# Designing a minibinder against UPF0235 protein HY329_02040

The target was the bacterial UPF0235 protein HY329_02040, or possibly one domain of it.

Target sequence: MTAHLDVRVQPGAKRESVTAQPDGSLRVSVRAPALEGRANRAVEELLAKTLGIPRSRVRIIRGESARQKVVEVETLDAEECLRRIGS

Starting binder: MSKKLRRLLKRKAKIFRKAVKRKQRAAGGKLLEDPYHMEVNVAFFRQLLRRQFKKAGVSVDKVNAMSQEEMQKLFLEYLETGDVDVILKALQ

Predicted structure:
Amino acid sequence: MTAHLDVRVQPGAKRESVTAQPDGSLRVSVRAPALEGRANRAVEELLAKTLGIPRSRVRIIRGESARQKVVEVETLDAEECLRRIGS
Amino acid sequence: MSKKLRRLLKRKAKIFRKAVKRKQRAAGGKLLEDPYHMEVNVAFFRQLLRRQFKKAGVSVDKVNAMSQEEMQKLFLEYLETGDVDVILKALQ
Repeated sequence: MTAHLDVRVQPGAKRESVTAQPDGSLRVSVRAPALEGRANRAVEELLAKTLGIPRSRVRIIRGESARQKVVEVETLDAEECLRRIGS
Repeated sequence: MSKKLRRLLKRKAKIFRKAVKRKQRAAGGKLLEDPYHMEVNVAFFRQLLRRQFKKAGVSVDKVNAMSQEEMQKLFLEYLETGDVDVILKALQ
């Protein structure tokens, strides 16, 4: 099973969070700044932690230099991802 | 049926529908031909319904019990019509 999630990144945030948005995307806030892939790595790490899966199963596959990204998650479908993100 | 639920659905599902339609236009009408895009949008639609039902104090049991295929059919029908009564009829 594999899911593709639409993610909007907020780098340099005071609090880290993953929140499902009404427009069908996830807002992902990370403390890391938008410098040389640091925010990207933090996004992958935070999503893996939130989903309770190994870091290696979470990968940005599109929009590496953009605020809007597509993230691939292995071993979970989209319903399971959203259930684990919550509410 | 709760008037609160109808009002919440009208507002929130419209936002979602507009976002999907915008993405569909940007993809030349082919967004939902990709199974991953279909799947993630159906999942967001179910979660949206779940959230509004909870807020209105209405049981989410029917939303949770609806199969993936049934939810996809409902999603596509709502996407086409924009009519929340499609949702309310399916989940009463």

All structures and effects on binding described here were predicted by computer, and none was measured.

## The binder helices facing the target's loop and strands

Trial 1 combined the binder mutations p.Phe16His, p.Ala19Val, p.Arg50Lys and p.Arg51Pro. In helix 1, Phe16 lay against target Gly24 and Ala19 against target Asp23. In helix 2, Arg50 grazed target Glu79, and Arg51 grazed target Ala20 and Gly86. Predicted affinity was far lower than for the parent, meaning the best design so far, which was retained. No reliable complex emerged. Proline may have disrupted helix 2, but its effect was not isolated.

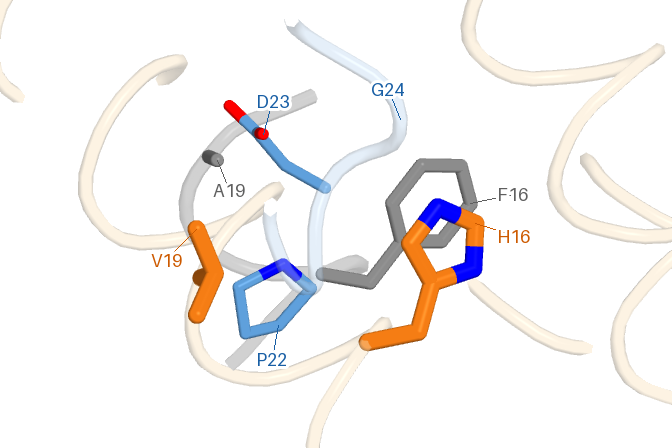
Mutations p.Phe16His and p.Ala19Val near target Pro22, Asp23 and Gly24, with old side chains gray, new ones orange and target residues blue. Each close-up shows one of several predicted models, with close polar atoms joined by dashes; the text follows the consensus of the predictions, so the two can differ.

Trial 2 paired p.Lys12Tyr with p.Val40Thr. Lys12 had no lasting contact, while Val40 rested on target Ala78. The pair was predicted to bind more tightly and became the parent. Tyr12 lay against Pro22 in a target loop, and Thr40 hydrogen-bonded to the backbone of target His4, in a strand. Aromatic rings pair well with proline, and threonine adds a hydroxyl to a valine-like shape, so either mutation could have contributed.

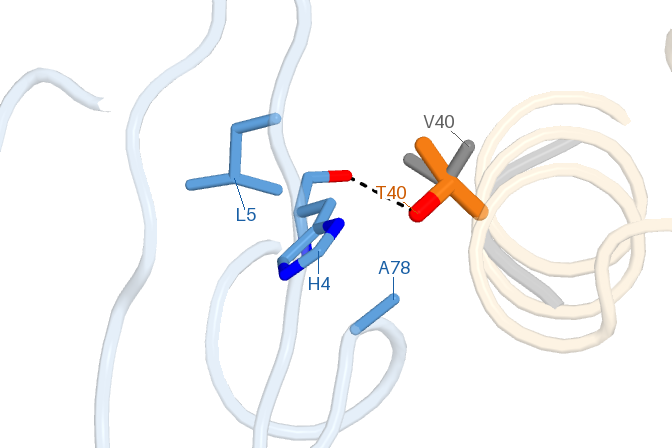
Mutation p.Val40Thr with target His4, Leu5 and Ala78.

Trial 3, p.Tyr36Arg, replaced a helix 2 ring that leaned on target Thr2 and His4. Predicted affinity was about the same, and Tyr36 stayed. Arginine touched and hydrogen-bonded to target His4 and formed a salt bridge with target Glu72, perhaps just compensating for the lost ring.

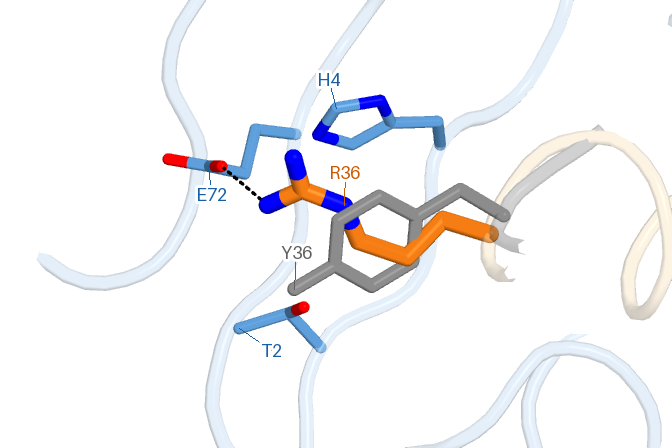
Mutation p.Tyr36Arg with target Thr2, His4 and Glu72.

Trial 4 brought together p.Tyr36Lys, p.Thr40Ile, p.Phe44Met and p.Asn64Ser. Tyr36 and Thr40 engaged the target's His4 strand, Phe44 nestled among target Ala20, Gly24, Ser25, Leu26 and Leu82, and Asn64 in helix 3 had no stable partner. The variant was predicted to bind far more weakly and was discarded. It could not be placed reliably on the target, possibly because a hydrogen bond and a central ring were removed together.

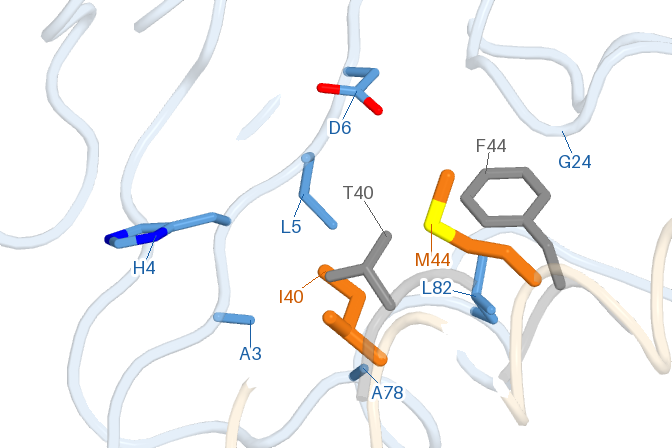
Mutations p.Phe44Met and p.Thr40Ile with target His4, Asp6, Gly24, Ala78 and Leu82.

Trial 5 made one change, p.Phe16Gln, where the ring covered target Gly24. Predicted affinity decreased sharply, and the parent was kept. Glutamine only brushed target Pro22, and the binder shifted, separating Tyr12 from target Pro22 and Phe44 from target Ser25 while gaining other loop contacts. Glycine leaves its backbone exposed, which probably suits a flat ring better than a flexible polar chain.

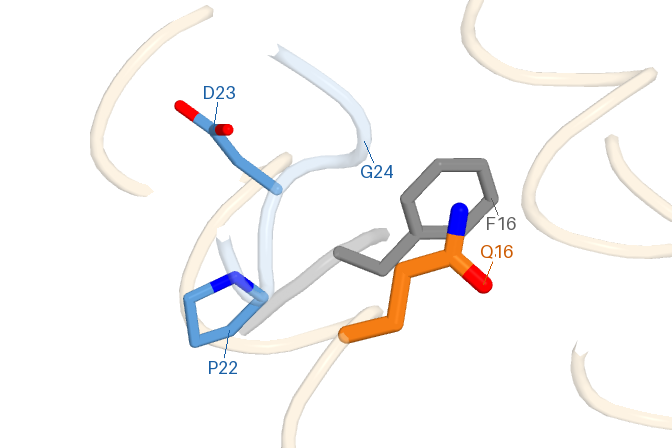
Mutation p.Phe16Gln with target Pro22, Asp23 and Gly24.

## Helix 2 and the target's helical face

Trial 6 comprised p.Thr40Gln, p.Ala43Asn, p.Phe44Ser and p.Gln68His. Thr40 bonded to the target's His4 backbone, Ala43 sat against target Ala78 and Glu79, Phe44 filled the patch around target Gly24 and Leu82, and Gln68 in helix 4 skimmed target Glu79. The set was expected to hurt greatly and was dropped. No dependable binding arrangement was found. Serine could hardly fill the space of a ring, although the other mutations may also have mattered.

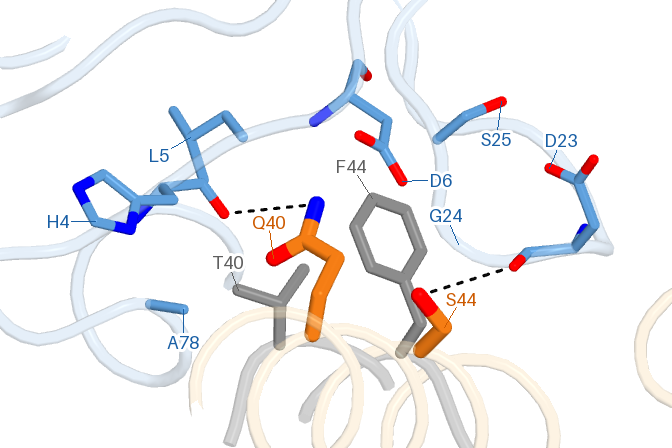
Mutations p.Phe44Ser and p.Thr40Gln with target His4, Asp6, Gly24, Ser25 and Ala78.

In trial 7, p.Gln47Tyr replaced a side chain that hydrogen-bonded to the backbone of target Gly86. Predicted affinity increased, and the mutation was carried forward. Tyr47 settled against target Ala20 and Leu82, suggesting that covering these nonpolar residues was worth more than the hydrogen bond.

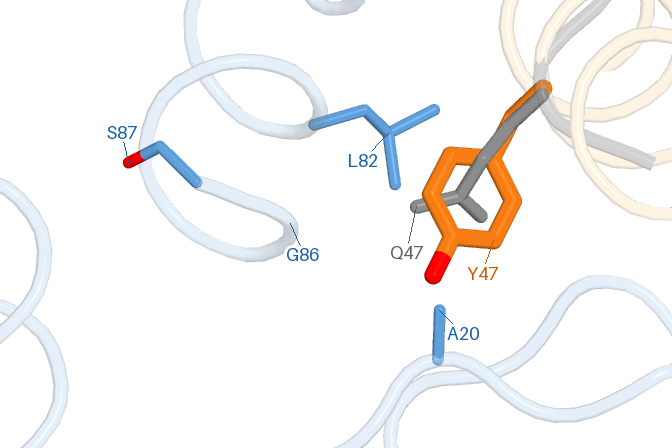
Mutation p.Gln47Tyr with target Ala20, Leu82, Gly86 and Ser87.

Trial 8, p.Arg46Tyr, changed the neighboring residue, which formed a salt bridge with target Glu79. This design was predicted to bind more weakly, so Arg46 remained. Tyrosine found no lasting partner, and binder Glu39 came near the similarly charged target Asp77. The lost charge pair was the likely cost.

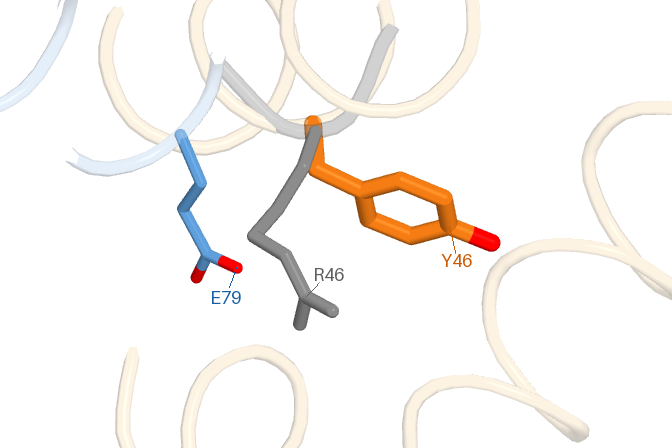
Mutation p.Arg46Tyr with target Glu79.

Trial 9 combined p.Ala19Tyr, p.Tyr36Lys, p.Glu39Gln and p.Phe44Met. Ala19 touched target Asp23, Tyr36 touched target Thr2 and His4, Glu39 grazed target Thr2 and Ala78, and Phe44 occupied the central patch. Predicted affinity was much lower, and none was kept. Tyr19 still met target Asp23, Lys36 hydrogen-bonded to target Thr2, and Gln39 remained marginal. Met44 reached target Gly24 and Leu82 but lost Ala20, Ser25 and Leu26, making poorer filling of the patch a plausible, unproven cause.

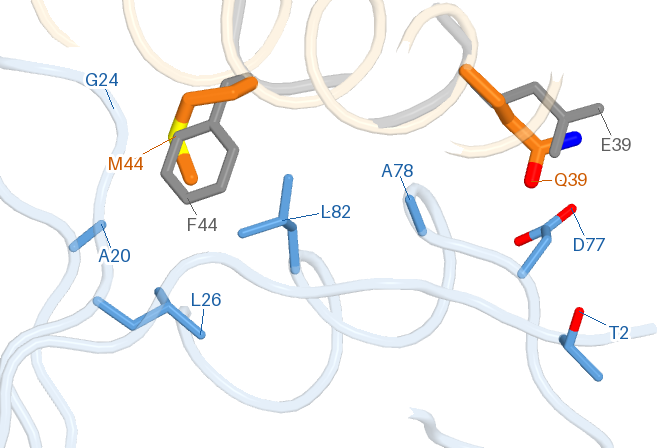
Mutations p.Phe44Met and p.Glu39Gln with target Thr2, Ala20, Gly24, Leu26, Asp77, Ala78 and Leu82.

Trial 10 tested p.Ala43Asn alone, where a methyl group met target Ala78 and Glu79. It was expected to hurt severely and was rejected. Asn43 made no persistent contact, and the binder moved, with Tyr12, Ile15 and Phe16 losing their respective contacts with target Pro22, Asp23 and Gly24. The helices probably approached too closely here to admit a larger polar group.

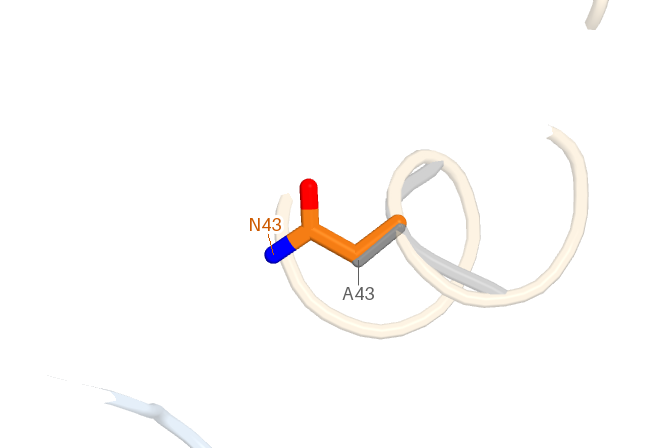
Mutation p.Ala43Asn, with the old binder superimposed on the new pose.

Trial 11 introduced p.His37Arg, p.Thr40Asn, p.Phe44Tyr and p.Tyr47Phe. His37 had no regular partner, Thr40 bonded to the target's His4 backbone, Phe44 filled the central patch, and Tyr47 covered target Ala20 and Leu82. Predicted affinity was higher, and this design became the parent.

Arg37 now hydrogen-bonded to the target's His4 backbone, formed a salt bridge with target Asp6 and touched target Val70, although it lay near the positive target Arg62. Asn40 rested on target His4 and hydrogen-bonded to target Asp6. Tyr44 stayed in the patch and added hydrogen bonds to the backbone of target Gln21 and Ser25, while Phe47 covered target Ala20, Leu82 and Gly86. Adding polar bonds while preserving both rings probably outweighed the repulsions, including binder Glu39 near target Asp77, but no single mutation could be credited.

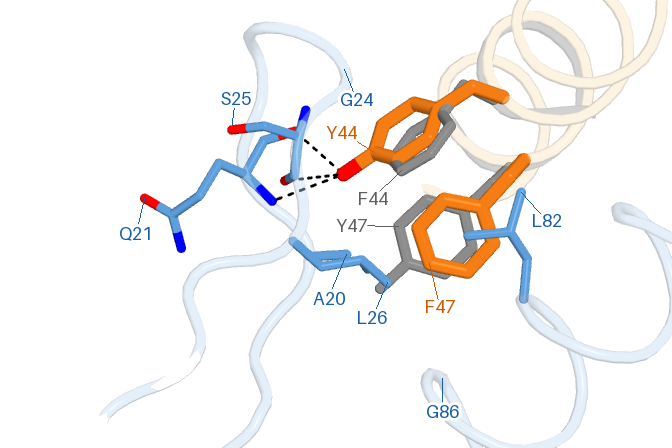
Mutations p.Phe44Tyr and p.Tyr47Phe with target Ala20, Gln21, Gly24, Ser25, Leu26, Leu82 and Gly86.

Trial 12 introduced p.Ile15Tyr, p.Tyr36Arg, p.Phe47Leu and p.Arg51His. Ile15 touched target Pro22 and Asp23, Tyr36 touched target Thr2 and His4, Phe47 covered the area around target Leu82, and Arg51 hydrogen-bonded to the target's Ala20 backbone. Predicted affinity decreased steeply, leaving the parent in place. No trustworthy complex was available to explain why. Since p.Tyr36Arg had been neutral in an earlier parent, the other mutations were likelier causes.

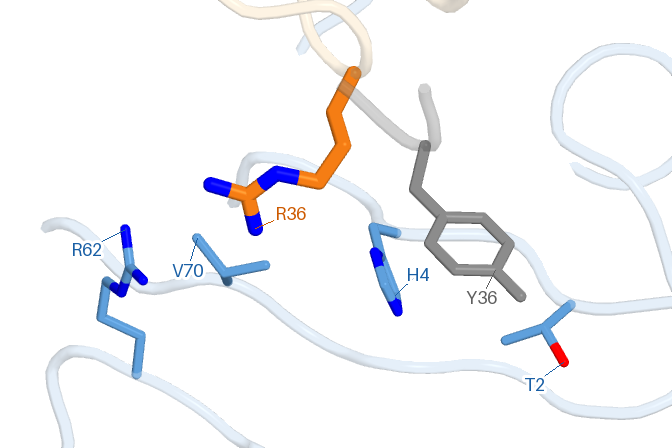
Mutation p.Tyr36Arg with target Thr2, His4, Arg62 and Val70.

## Helix 1 and its surroundings

Trial 13 paired p.Phe16Gln with p.Gln68Lys. Phe16 lay over target Gly24, and Gln68 had no consistent contact. The variant was predicted to bind more weakly and was set aside. Gln16 only skimmed target Pro22 and Asp23, while Lys68 formed a salt bridge with target Asp77. Tyr44 traded its bond to the target's Gln21 backbone for one to Leu26. The new charge pair apparently could not make up for the ring.

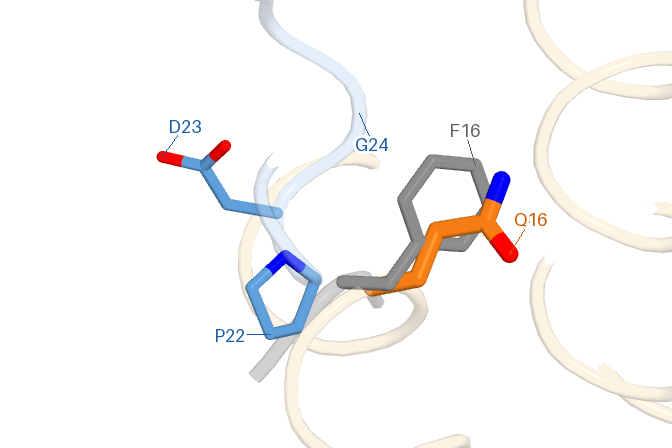
Mutation p.Phe16Gln beside target Pro22, Asp23 and Gly24.

Trial 14 applied p.Phe16Gln alone to the same parent, again replacing the ring over target Gly24. Predicted affinity was far lower, and Phe16 stayed. Gln16 lay against target Pro22, while Tyr12, Ile15 and Tyr36 lost contact with target Pro22, Asp23 and Thr2, respectively. The comparison suggested that Lys68 had softened the loss in trial 13.

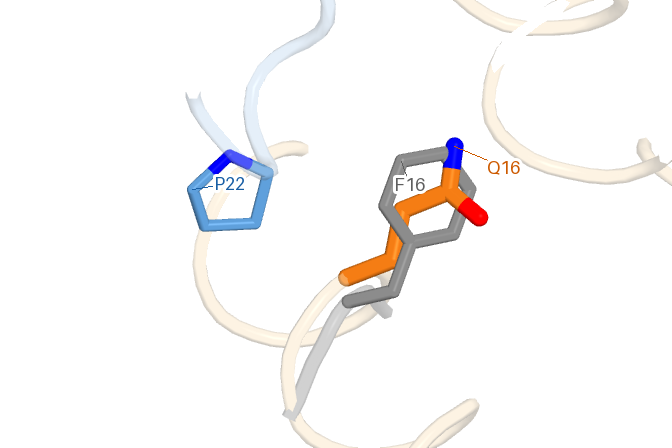
Mutation p.Phe16Gln with target Pro22, the old binder superimposed on the new pose.

Trial 15, p.Lys21Leu, altered a helix 1 residue with no sustained target contact. Predicted affinity was essentially unchanged, and the parent was retained. Leucine found no partner either, so the position probably lay outside the interface.

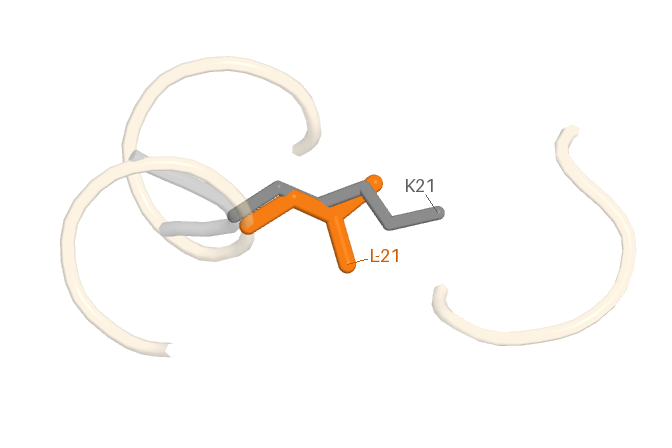
Mutation p.Lys21Leu, with no target residue near enough to draw.

Trial 16 joined p.Tyr12Asp with p.Phe16Gln, at the rings touching target Pro22 and Gly24. The pair was expected to hurt greatly and was not adopted. Asp12 had no stable contact, Gln16 merely brushed target Pro22, and the binder shifted, with the Lys23 salt bridge moving from target Asp6 to target Asp23. Without either ring, helix 1 probably lost its seat on the loop.

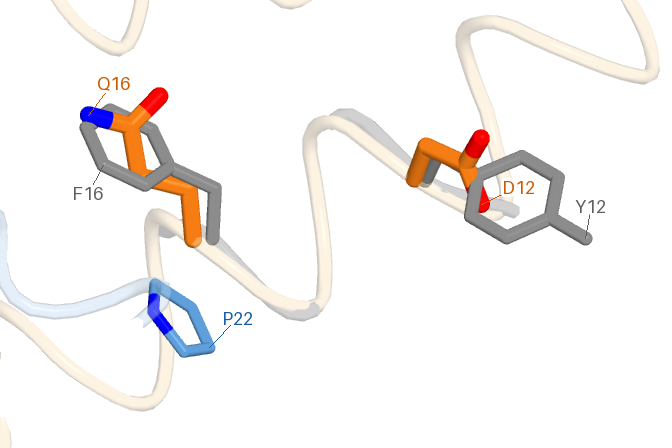
Mutations p.Phe16Gln and p.Tyr12Asp with target Pro22, the old binder superimposed on the new pose.

Trial 17 combined p.Lys10Arg and p.Phe47Val. Lys10 in helix 1 lacked a lasting contact, whereas Phe47 in helix 2 covered target Ala20, Leu82 and Gly86. The design was predicted to bind much more weakly and was discarded. Arg10 remained unengaged, Val47 met target Glu79 instead, and the shifted binder lost the contacts of Tyr12 with target Pro22 and Phe16 with target Gly24. Valine, short and less suited to helices, was the more likely cause.

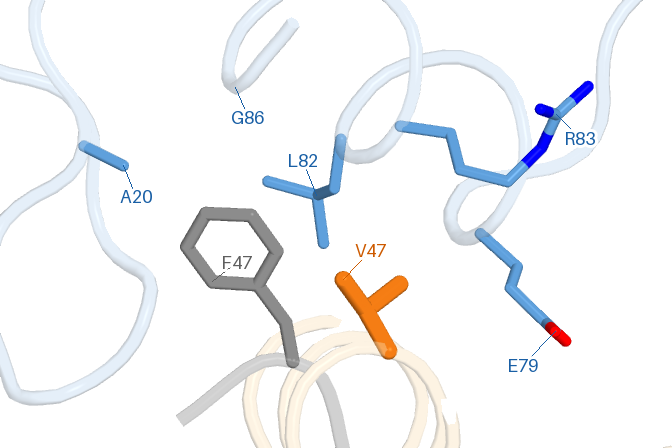
Mutation p.Phe47Val with target Ala20, Glu79, Leu82, Arg83 and Gly86.

## The whole interface

The best design came from trial 11 and was predicted to bind far more tightly than the starting binder. Its net mutations were p.Lys12Tyr, p.His37Arg, p.Val40Asn, p.Phe44Tyr and p.Gln47Phe.

Final binder: MSKKLRRLLKRYAKIFRKAVKRKQRAAGGKLLEDPYRMENNVAYFRFLLRRQFKKAGVSVDKVNAMSQEEMQKLFLEYLETGDVDVILKALQ

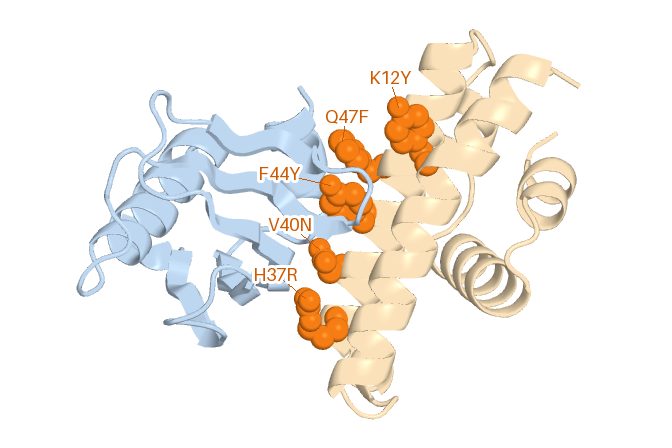
The final complex, with the target pale blue, the binder pale orange and side chains that differ from the start as orange spheres.

The predictions favored aromatic binder residues over the target's loop and adjoining nonpolar surface: Tyr12 on target Pro22, Phe16 on target Gly24, Tyr44 in the central patch, and phenylalanine or tyrosine at position 47 over target Ala20 and Leu82. They also favored a small Ala43 against the target helix. Around this core, the preferred design placed Arg37 and Asn40 at target His4 and Asp6, and Arg46 opposite target Glu79. Support for Tyr12, Arg37, Asn40 and the Tyr44 hydroxyl came only from combined mutations.

Binder position 36 tolerated arginine, and position 21 tolerated leucine. The predictions argued against glutamine at 16, asparagine at 43 and tyrosine at 46, and every combination that removed the ring at 44 or 47 had far lower predicted affinity.